Changing a nanobody against a Nocardioides sigma factor

The target was an ECF-subfamily RNA polymerase sigma-70 factor from Nocardioides, possibly one domain of it.

Target sequence: MDADQFEACWHAHIRRVVAYAERHVGRDASYDVAASTFLTAWRTWETIPSEPLPWLISVARGHVRNHHRSLRRRAGLEQRLELLDTSAATGADTGVTATERAEALRVLAAMPEQDREALLLVAWEGLTTEQAAEVLGCRPGTLRMRLHRARARIESTSSNPLPLSRSVQ

Starting nanobody, numbered sequentially along the chain: QVQLQESGGGLVQAGGSLRLSCAASGITISDYSMAWYRQTPGKQRERIAIIFGWGSTEYVDSVKGRFTISRDDAKNTMYLQMNSLIPEDTAVYYCNLILIRDGDVPQFWGRGTQVTVSS

Here is the predicted structure of the unmutated complex.
Amino acid sequence: MDADQFEACWHAHIRRVVAYAERHVGRDASYDVAASTFLTAWRTWETIPSEPLPWLISVARGHVRNHHRSLRRRAGLEQRLELLDTSAATGADTGVTATERAEALRVLAAMPEQDREALLLVAWEGLTTEQAAEVLGCRPGTLRMRLHRARARIESTSSNPLPLSRSVQ
Amino acid sequence: QVQLQESGGGLVQAGGSLRLSCAASGITISDYSMAWYRQTPGKQRERIAIIFGWGSTEYVDSVKGRFTISRDDAKNTMYLQMNSLIPEDTAVYYCNLILIRDGDVPQFWGRGTQVTVSS
Repeated sequence: MDADQFEACWHAHIRRVVAYAERHVGRDASYDVAASTFLTAWRTWETIPSEPLPWLISVARGHVRNHHRSLRRRAGLEQRLELLDTSAATGADTGVTATERAEALRVLAAMPEQDREALLLVAWEGLTTEQAAEVLGCRPGTLRMRLHRARARIESTSSNPLPLSRSVQ
Repeated sequence: QVQLQESGGGLVQAGGSLRLSCAASGITISDYSMAWYRQTPGKQRERIAIIFGWGSTEYVDSVKGRFTISRDDAKNTMYLQMNSLIPEDTAVYYCNLILIRDGDVPQFWGRGTQVTVSS
């Protein structure tokens, strides 16, 4: 493995990995998750796909879950809302009102974790349904069902779902 | 206990074809990434083909168009079809299964199968 190739991968993807982690563990811990993710990438470089983002998110998810287990806690509704709010696009970027945005974020924060994860991986991380299914350890059909449910919950409370109508890069 | 067993290697004339098989036990392969590596004496193992859990494939340039990776979920077996073989393809070929679990990337390896391409 060439250290220049690793450095290029780091520069290309570090921001996305940190952003993913931040919405789950907050700013301070997100850097530890990202560092652990790229340490794993260094150790197992020969296994990484040429488009590495789905792989990196899979590893980062594992570190997020390890972090939550080590602290023996789960984020409450208000904490999840705050983390999602930090990550979500503004109304200027999406064409929705502040009220519609706040309502959509509240629904997103309150929905079942499995459905929320599915939607965010597709909508914010830009993964295909097959890639998101692999990240979450489920079949693509299950992923599509979760995505359908998540979108339905957002649509039932808003006519223009916030940040979930575009991919985040 | 996860086990991978390669078969189908051997001696073949340049221009010929071989199909390698990797049968898995102790794990269902359909949703995991699997790869073929090869190694010549004195060199590091090289990943030559990978099939990802989401179904896409990647190949190194030296085998593109000649080698095809695939899998048969019903038989829990991965394949490498090798066509238009050249002496430079002579190597031990290894089957590899890749998991991502708890922030780690455990891998499982077969024993390897020798492919020898005579000129």

All structures and binding changes described here were predicted by computation, not observed in experiments.

Ser33→Asn, applied to the starting design, yielded a looser predicted binder. Ser33, in CDR1, had only grazed the target's Glu134. With the larger amide there, the model could not place the nanobody reliably, and so faint an original contact did not explain why. The starting design remained the template, the best design so far.

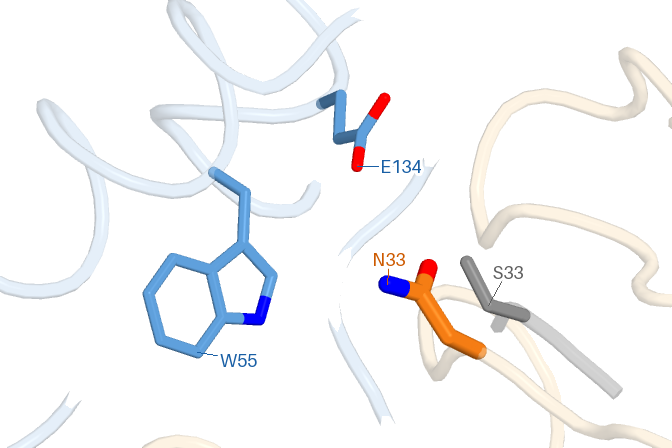
Ser33→Asn near the target's Trp55 and Glu134, with the old side chain gray, the new one orange and target residues blue. These views use one predicted model apiece and draw its polar contacts as dashes; the text goes by what most predictions agree on, which may be fewer bonds.

With Gly103→Tyr, the modelled complex seemed far more loosely bound. The backbone of this CDR3 glycine had hydrogen-bonded to the target's Thr40 and His63, and the variant had no dependable pose. Glycine lets a loop approach closely and bend in ways other residues resist, and a tyrosine probably interfered with one or both.

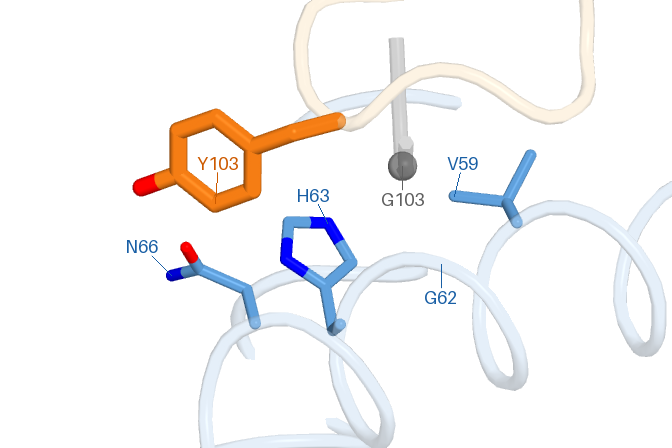
Gly103→Tyr with the target's Val59, Gly62, His63 and Asn66.

Bearing Phe52→Tyr, Ile100→Gly and Gly103→Asp, the nanobody was predicted to bind much less strongly. In CDR2, Phe52 had rested on the target's Pro49, while in CDR3, Ile100 had covered the target's Trp55, Ser58 and Val59. No trustworthy complex emerged. Stripping away that hydrophobic side chain and putting a charge at 103 were both plausible causes, but neither was isolated.

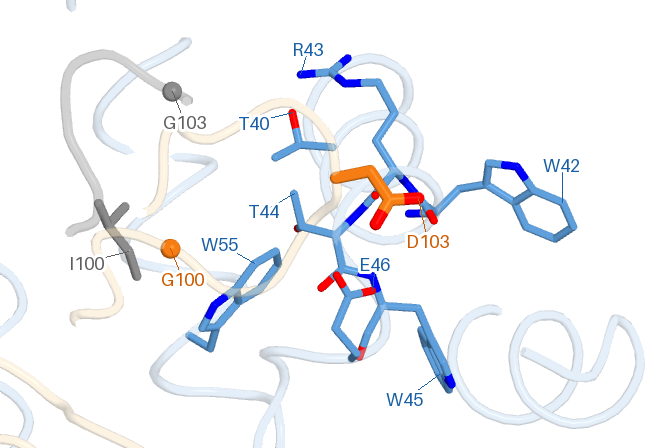
Gly103→Asp and Ile100→Gly laid onto the template's pose, with target residues including Thr40, Arg43, Thr44 and Trp55.

The Asp102→Gly variant's predicted affinity sank below the template's. In CDR3, Asp102 had made a salt bridge with the target's Arg69 and used its own backbone to hydrogen-bond to the target's Asn66. Glycine kept the backbone bond but lost the salt bridge, and the binder's Val105 picked up the target's Thr40. The charge pair apparently mattered more than the added packing.

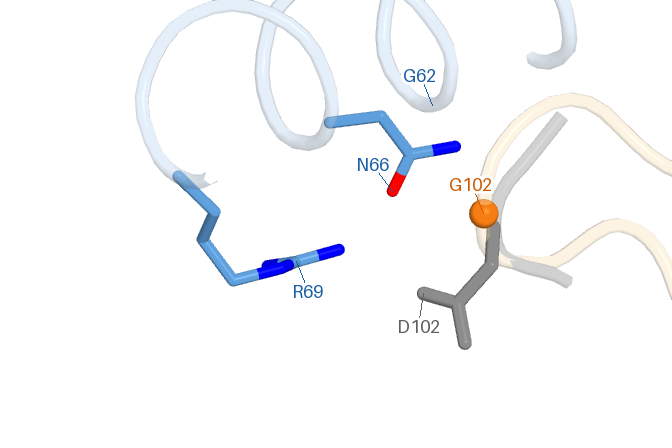
Asp102→Gly with the target's Gly62, Asn66 and Arg69.

Asp102→Leu was evaluated next, and the result was a far looser predicted binder than the template. This time the docking itself became uncertain. Like glycine, leucine could not pair with the target's Arg69, and its greasy bulk in a polar spot may have added a further cost.

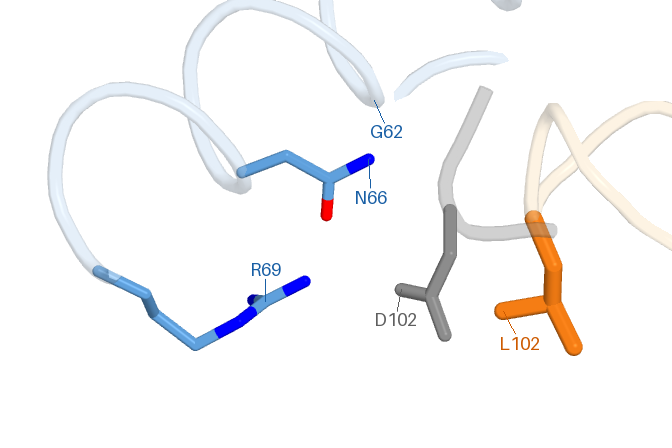
Asp102→Leu laid onto the template's pose, with the target's Gly62, Asn66 and Arg69.

Gly53→Asn, Trp54→Lys, Ile98→Leu and Val105→Leu together yielded a much looser binder in the model. In CDR2, Gly53 had made no lasting contact and Trp54 had lain against the target's Glu130 and Glu134. In CDR3, Ile98 had met the target's Thr47, and Val105 its Thr44 and Trp55. Lysine might have complemented the glutamates, but the variant found no clear pose, and no single change could be blamed.

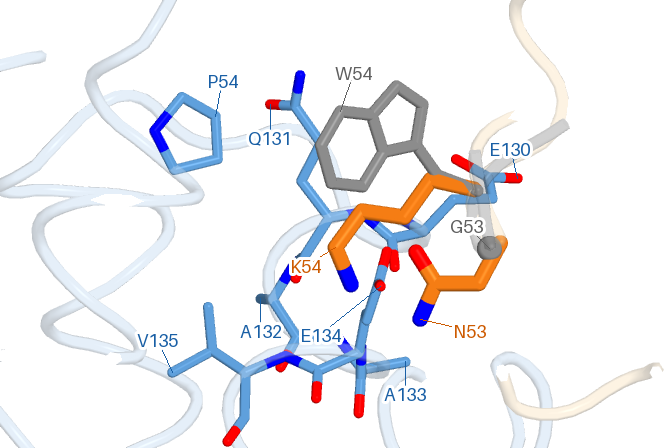
Trp54→Lys and Gly53→Asn laid onto the template's pose, with the target's Pro54 and Glu130 through Val135.

With Trp54→Asn, the predicted complex seemed more tightly bound. Where tryptophan had pressed against the target's Glu130 and Glu134, asparagine only brushed Glu134. The binder's Phe52 gained the target's Ile48, while its Gln107 lost the target's Thr47. A small polar residue may have suited this acidic helix better than a large ring did, despite touching less of it. This variant became the template.

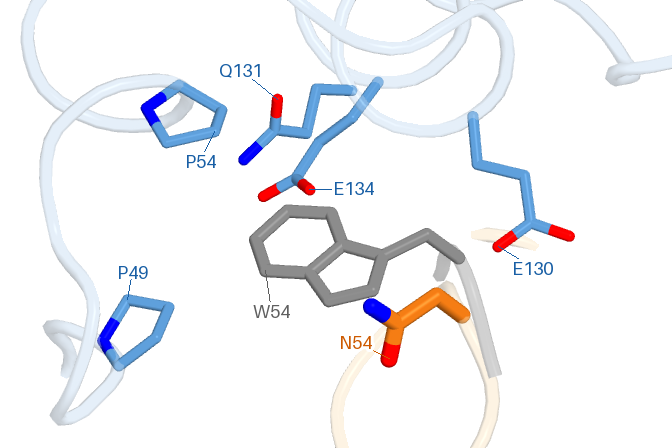
Trp54→Asn with the target's Pro49, Pro54, Glu130, Gln131 and Glu134.

Bearing Ser33→Tyr, the nanobody was predicted to bind far less strongly. Ser33 had no persistent contact in this template, whereas tyrosine reached the target's Trp55 and Glu134. Around it, the binder's Phe52 gave up the target's Ile48 and met Glu134, and the binder's Glu58 stopped packing against the target's Ser50. Framework Arg47 traded its hydrogen bond to the target's Glu46 backbone for bonds to the backbone of Thr47 and Ile48. The new ring may have crowded Phe52 and unsettled its neighbors, and the change was dropped.

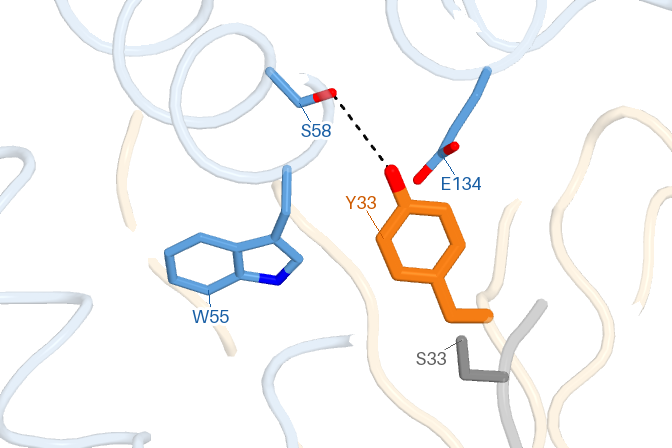
Ser33→Tyr with the target's Trp55, Ser58 and Glu134.

The variant combining Asp31→Gly, Ser33→Tyr and Phe52→Leu rose above the template in predicted affinity. Tyr33 now lay against the target's Pro49, Trp55 and Glu134 and hydrogen-bonded to Glu134. Leu52 held the target's Pro49 and Glu134 in place of Ile48 and Pro49. In CDR1, Gly31 skimmed the target's Gly137, where the aspartate had skimmed Arg139. The binder's Asn54 gained a hydrogen bond to the target's Glu130 backbone and its Arg47 gained bonds to the backbone of the target's Thr47 and Ile48, though Val105 lost the target's Thr44.

Because tyrosine alone had fared so poorly, its setting evidently mattered. The smaller leucine may have made room for it, although a contribution from Gly31 could not be excluded. All three changes entered the template.

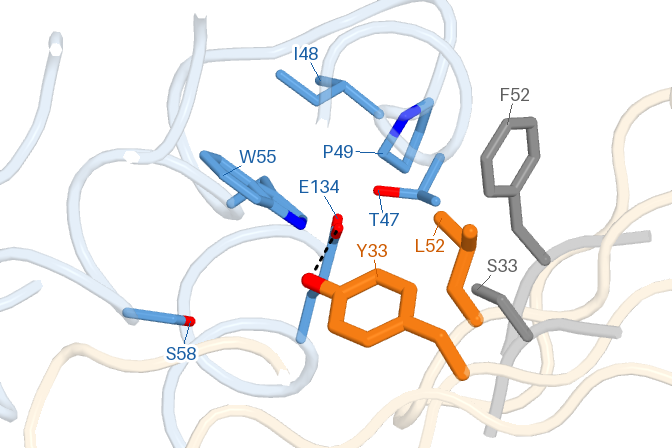
Phe52→Leu and Ser33→Tyr with the target's Thr47, Ile48, Pro49, Trp55, Ser58 and Glu134.

Gly53→Met, Asn54→Tyr, Glu58→Thr and Ile100→Gln were evaluated together, and the resulting binder was predicted to be far looser than the template. Gly53 had sat at the edge of the target's Gly137 and Cys138, with Asn54 against its Ala133 and Glu134. The binder's Glu58, in CDR2, had hydrogen-bonded to both the side chain and backbone of the target's Ser50. The changes added bulk at 53 and 54, shortened 58 and made 100 polar. Any of these could have contributed to the unresolved pose.

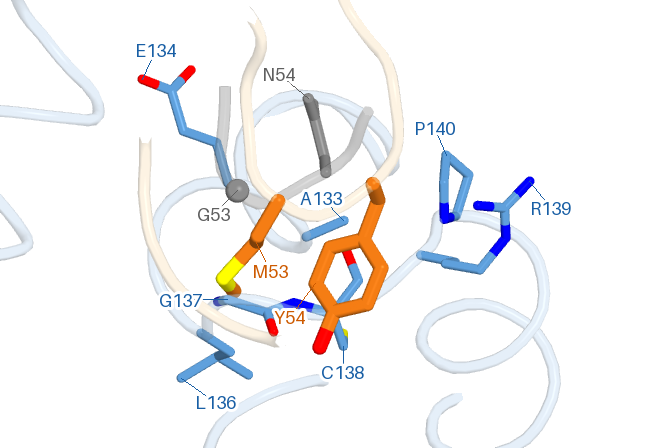
Asn54→Tyr and Gly53→Met laid onto the template's pose, with the target's Ala133, Glu134 and Leu136 through Pro140.

Leu52→Asn, Gly53→Met, Asp102→Thr and Gly103→Thr yielded a much looser predicted binder, with no convincing placement. The set replaced the nonpolar contact on the target's Pro49, enlarged two glycines and removed the charge facing the target's Arg69. The earlier single changes made 102 and 103 reasonable suspects without clearing the other two.

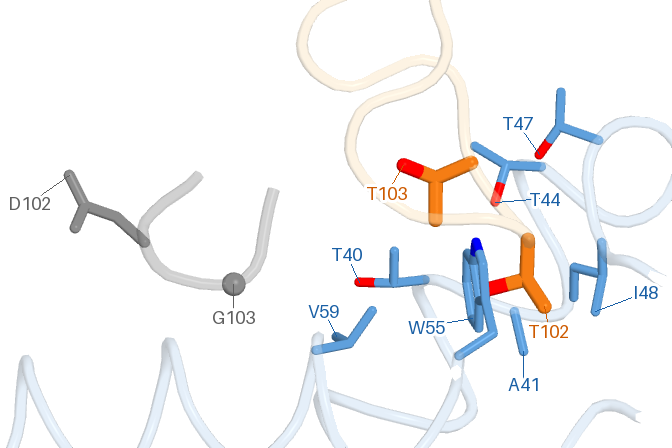
Asp102→Thr and Gly103→Thr laid onto the template's pose, with target residues including Thr40, Thr44, Trp55 and Val59.

With Tyr33→Gln, Ile100→Phe and Gly103→Ser, the modelled complex seemed far more loosely bound, and its geometry was uncertain. Both binder side chains at 33 and 100 had leaned on the target's Trp55, and one lost its ring while the other gained one. Even serine may have been too much at 103, though the effects could not be separated.

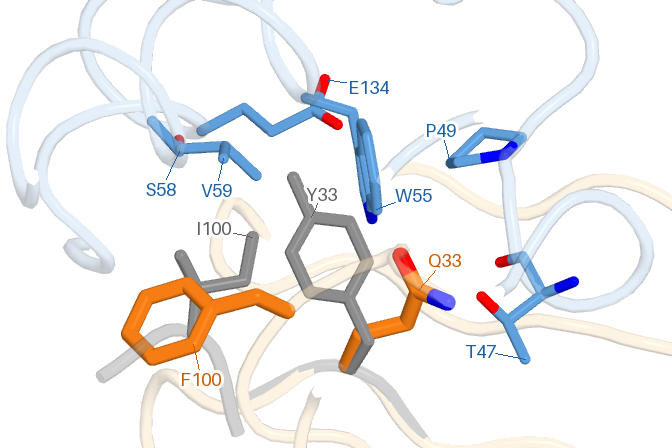
Ile100→Phe and Tyr33→Gln laid onto the template's pose, with the target's Thr47, Pro49, Trp55, Ser58, Val59 and Glu134.

Bearing Gly31→Arg, Gly53→Asp and Ile100→Leu, the nanobody was expected to bind much less strongly, and the model settled on no firm arrangement. Both glycines had bordered the target's Gly137 loop. Aspartate could have been repelled by the target's nearby Glu134, and leucine branches differently from isoleucine, but the cause remained open.

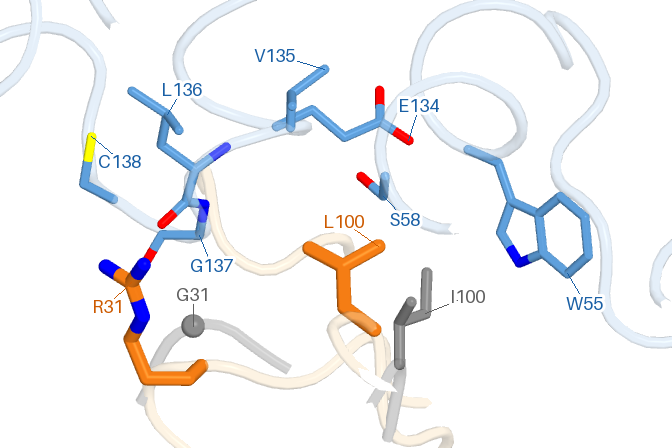
Ile100→Leu and Gly31→Arg laid onto the template's pose, with the target's Trp55, Ser58 and Glu134 through Cys138.

The variant with Gly31→Asp, Tyr33→Ser, Asn54→Trp and Ile100→Phe sank far below the template in predicted affinity and lacked a credible pose. Three of these changes restored starting residues, removing the tyrosine that had bridged the target's Trp55 and Glu134 and the asparagine bonded to its Glu130 backbone. Undoing earlier gains probably hurt, which left the effect of Phe100 unknown.

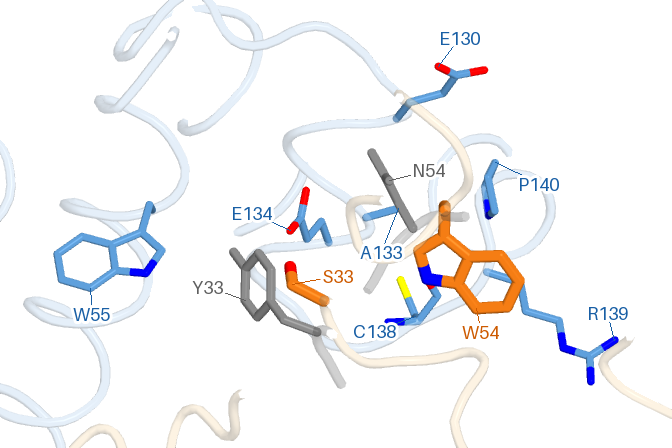
Asn54→Trp and Tyr33→Ser with target residues including Trp55, Glu130, Ala133 and Glu134.

Thr28→Asp, Gly53→Ser, Ser56→Gly and Pro106→Thr were evaluated as a group, and the result was a tighter predicted binder than the template. Ser53 hydrogen-bonded to the target's Glu134 backbone, where glycine had only skirted the adjoining loop, and the binder's Val105 regained the target's Thr44. Gly56, in CDR2, gave up a faint touch on the target's Glu130. Positions 28 in CDR1 and 106 in CDR3 made no regular contact before or after. The small hydroxyl at 53 offered the most direct explanation, but changes in loop shape could also have helped. All four were carried forward.

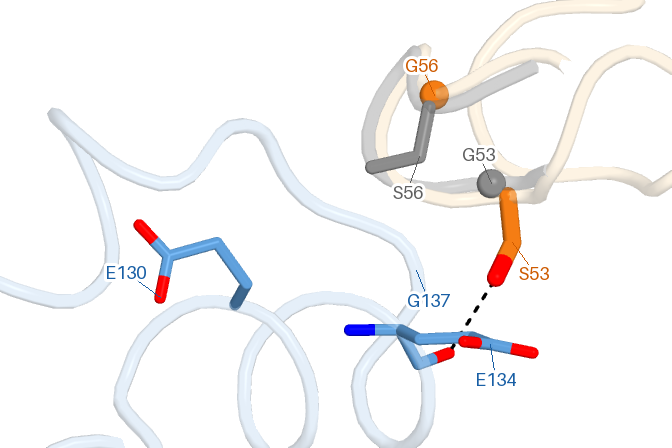
Gly53→Ser and Ser56→Gly with the target's Glu130, Glu134 and Gly137.

Gly31→Asn, Tyr33→Gln, Asn54→Trp and Arg101→Ala yielded a looser binder in the model. Gln33 bonded to the target's Thr47 backbone but lost the tyrosine's packing, and Trp54 exchanged the bond to the target's Glu130 backbone for one to Glu134. The binder's Leu52 and Ser53 both lost hold of Glu134. Asn31 just reached the target's Cys138, and position 101 in CDR3 stayed out of contact. Elsewhere the binder gained packing from Ile50 to the target's Pro49, a hydrogen bond from Gly103 to its Thr40 and a salt bridge from Asp104 to its Arg43. These apparently did not make up for the disrupted cluster around Glu134.

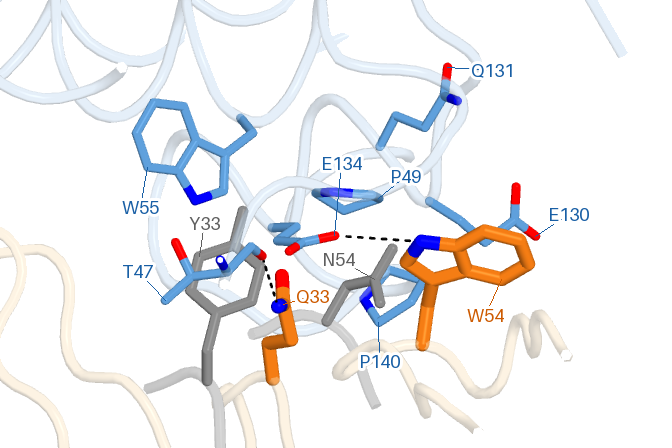
Asn54→Trp and Tyr33→Gln with target residues including Thr47, Pro49, Trp55, Glu130 and Glu134.

With Leu52→Phe, Glu58→Asn and Gly103→Val, the predicted complex seemed far more loosely bound and could not be positioned with confidence. Phenylalanine returned beside the binder's Tyr33, the glutamate that had held the target's Ser50 became shorter and neutral, and a branched residue replaced the glycine bonded to the target's His63. Each was a possible cause.

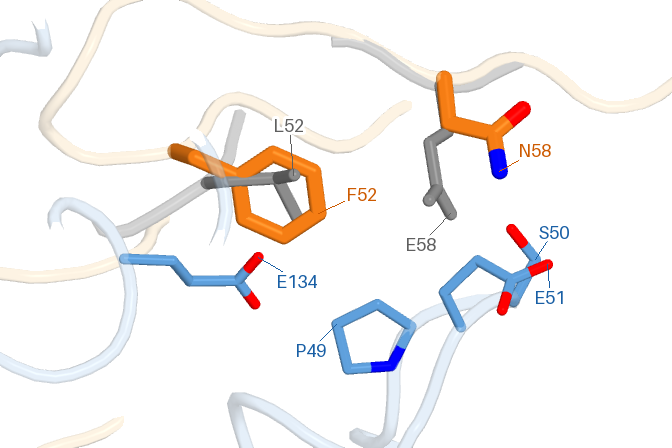
Leu52→Phe and Glu58→Asn laid onto the template's pose, with the target's Pro49, Ser50, Glu51 and Glu134.

The best design overall carried Thr28→Asp, Asp31→Gly, Ser33→Tyr, Phe52→Leu, Gly53→Ser, Trp54→Asn, Ser56→Gly and Pro106→Thr. It had a confidently modelled interface and was predicted to bind far better than the starting nanobody.

Its sequence: QVQLQESGGGLVQAGGSLRLSCAASGIDISGYYMAWYRQTPGKQRERIAIILSNGGTEYVDSVKGRFTISRDDAKNTMYLQMNSLIPEDTAVYYCNLILIRDGDVTQFWGRGTQVTVSS

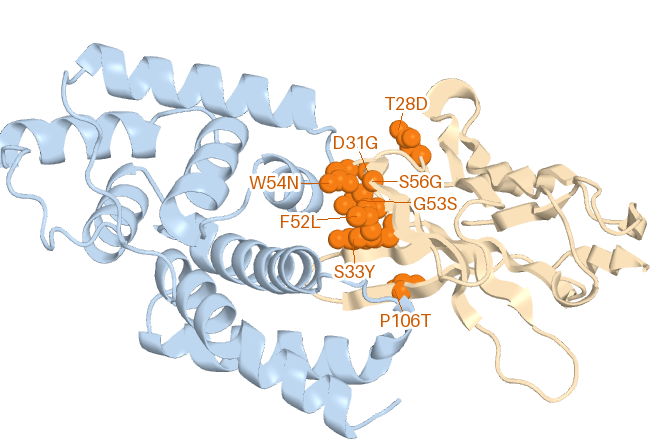
The whole final complex, with the target pale blue, the binder pale orange and side chains that differ from the start as orange spheres.

The predictions favored a close-fitting cluster around the target's Pro49, Trp55 and Glu134. On the binder, that meant tyrosine at 33 in the company of Leu52 and Gly31, with small polar residues at 53 and 54 bonding to the backbone of the target's Glu134 and Glu130. In CDR3 they favored an acid at 102 facing the target's Arg69, and glycine at 103 against its His63.

The best design also kept branched hydrophobic residues at 98, 100 and 105 over the target's Thr47, Ser58, Val59, Thr44 and Trp55. Its Glu58 held the target's Ser50, and framework Tyr37 and Arg47 bonded to the target's backbone in the stretch from Glu46 to Ile48. Support for these was less direct, since they were changed only in groups or not at all.

The predictions argued against any side chain at 103, loss of the charge at 102, tryptophan at 54, and adding Tyr33 while Phe52 and Asp31 remained. For this target, they favored side chains that fitted with their neighbors over those that simply touched more of the surface.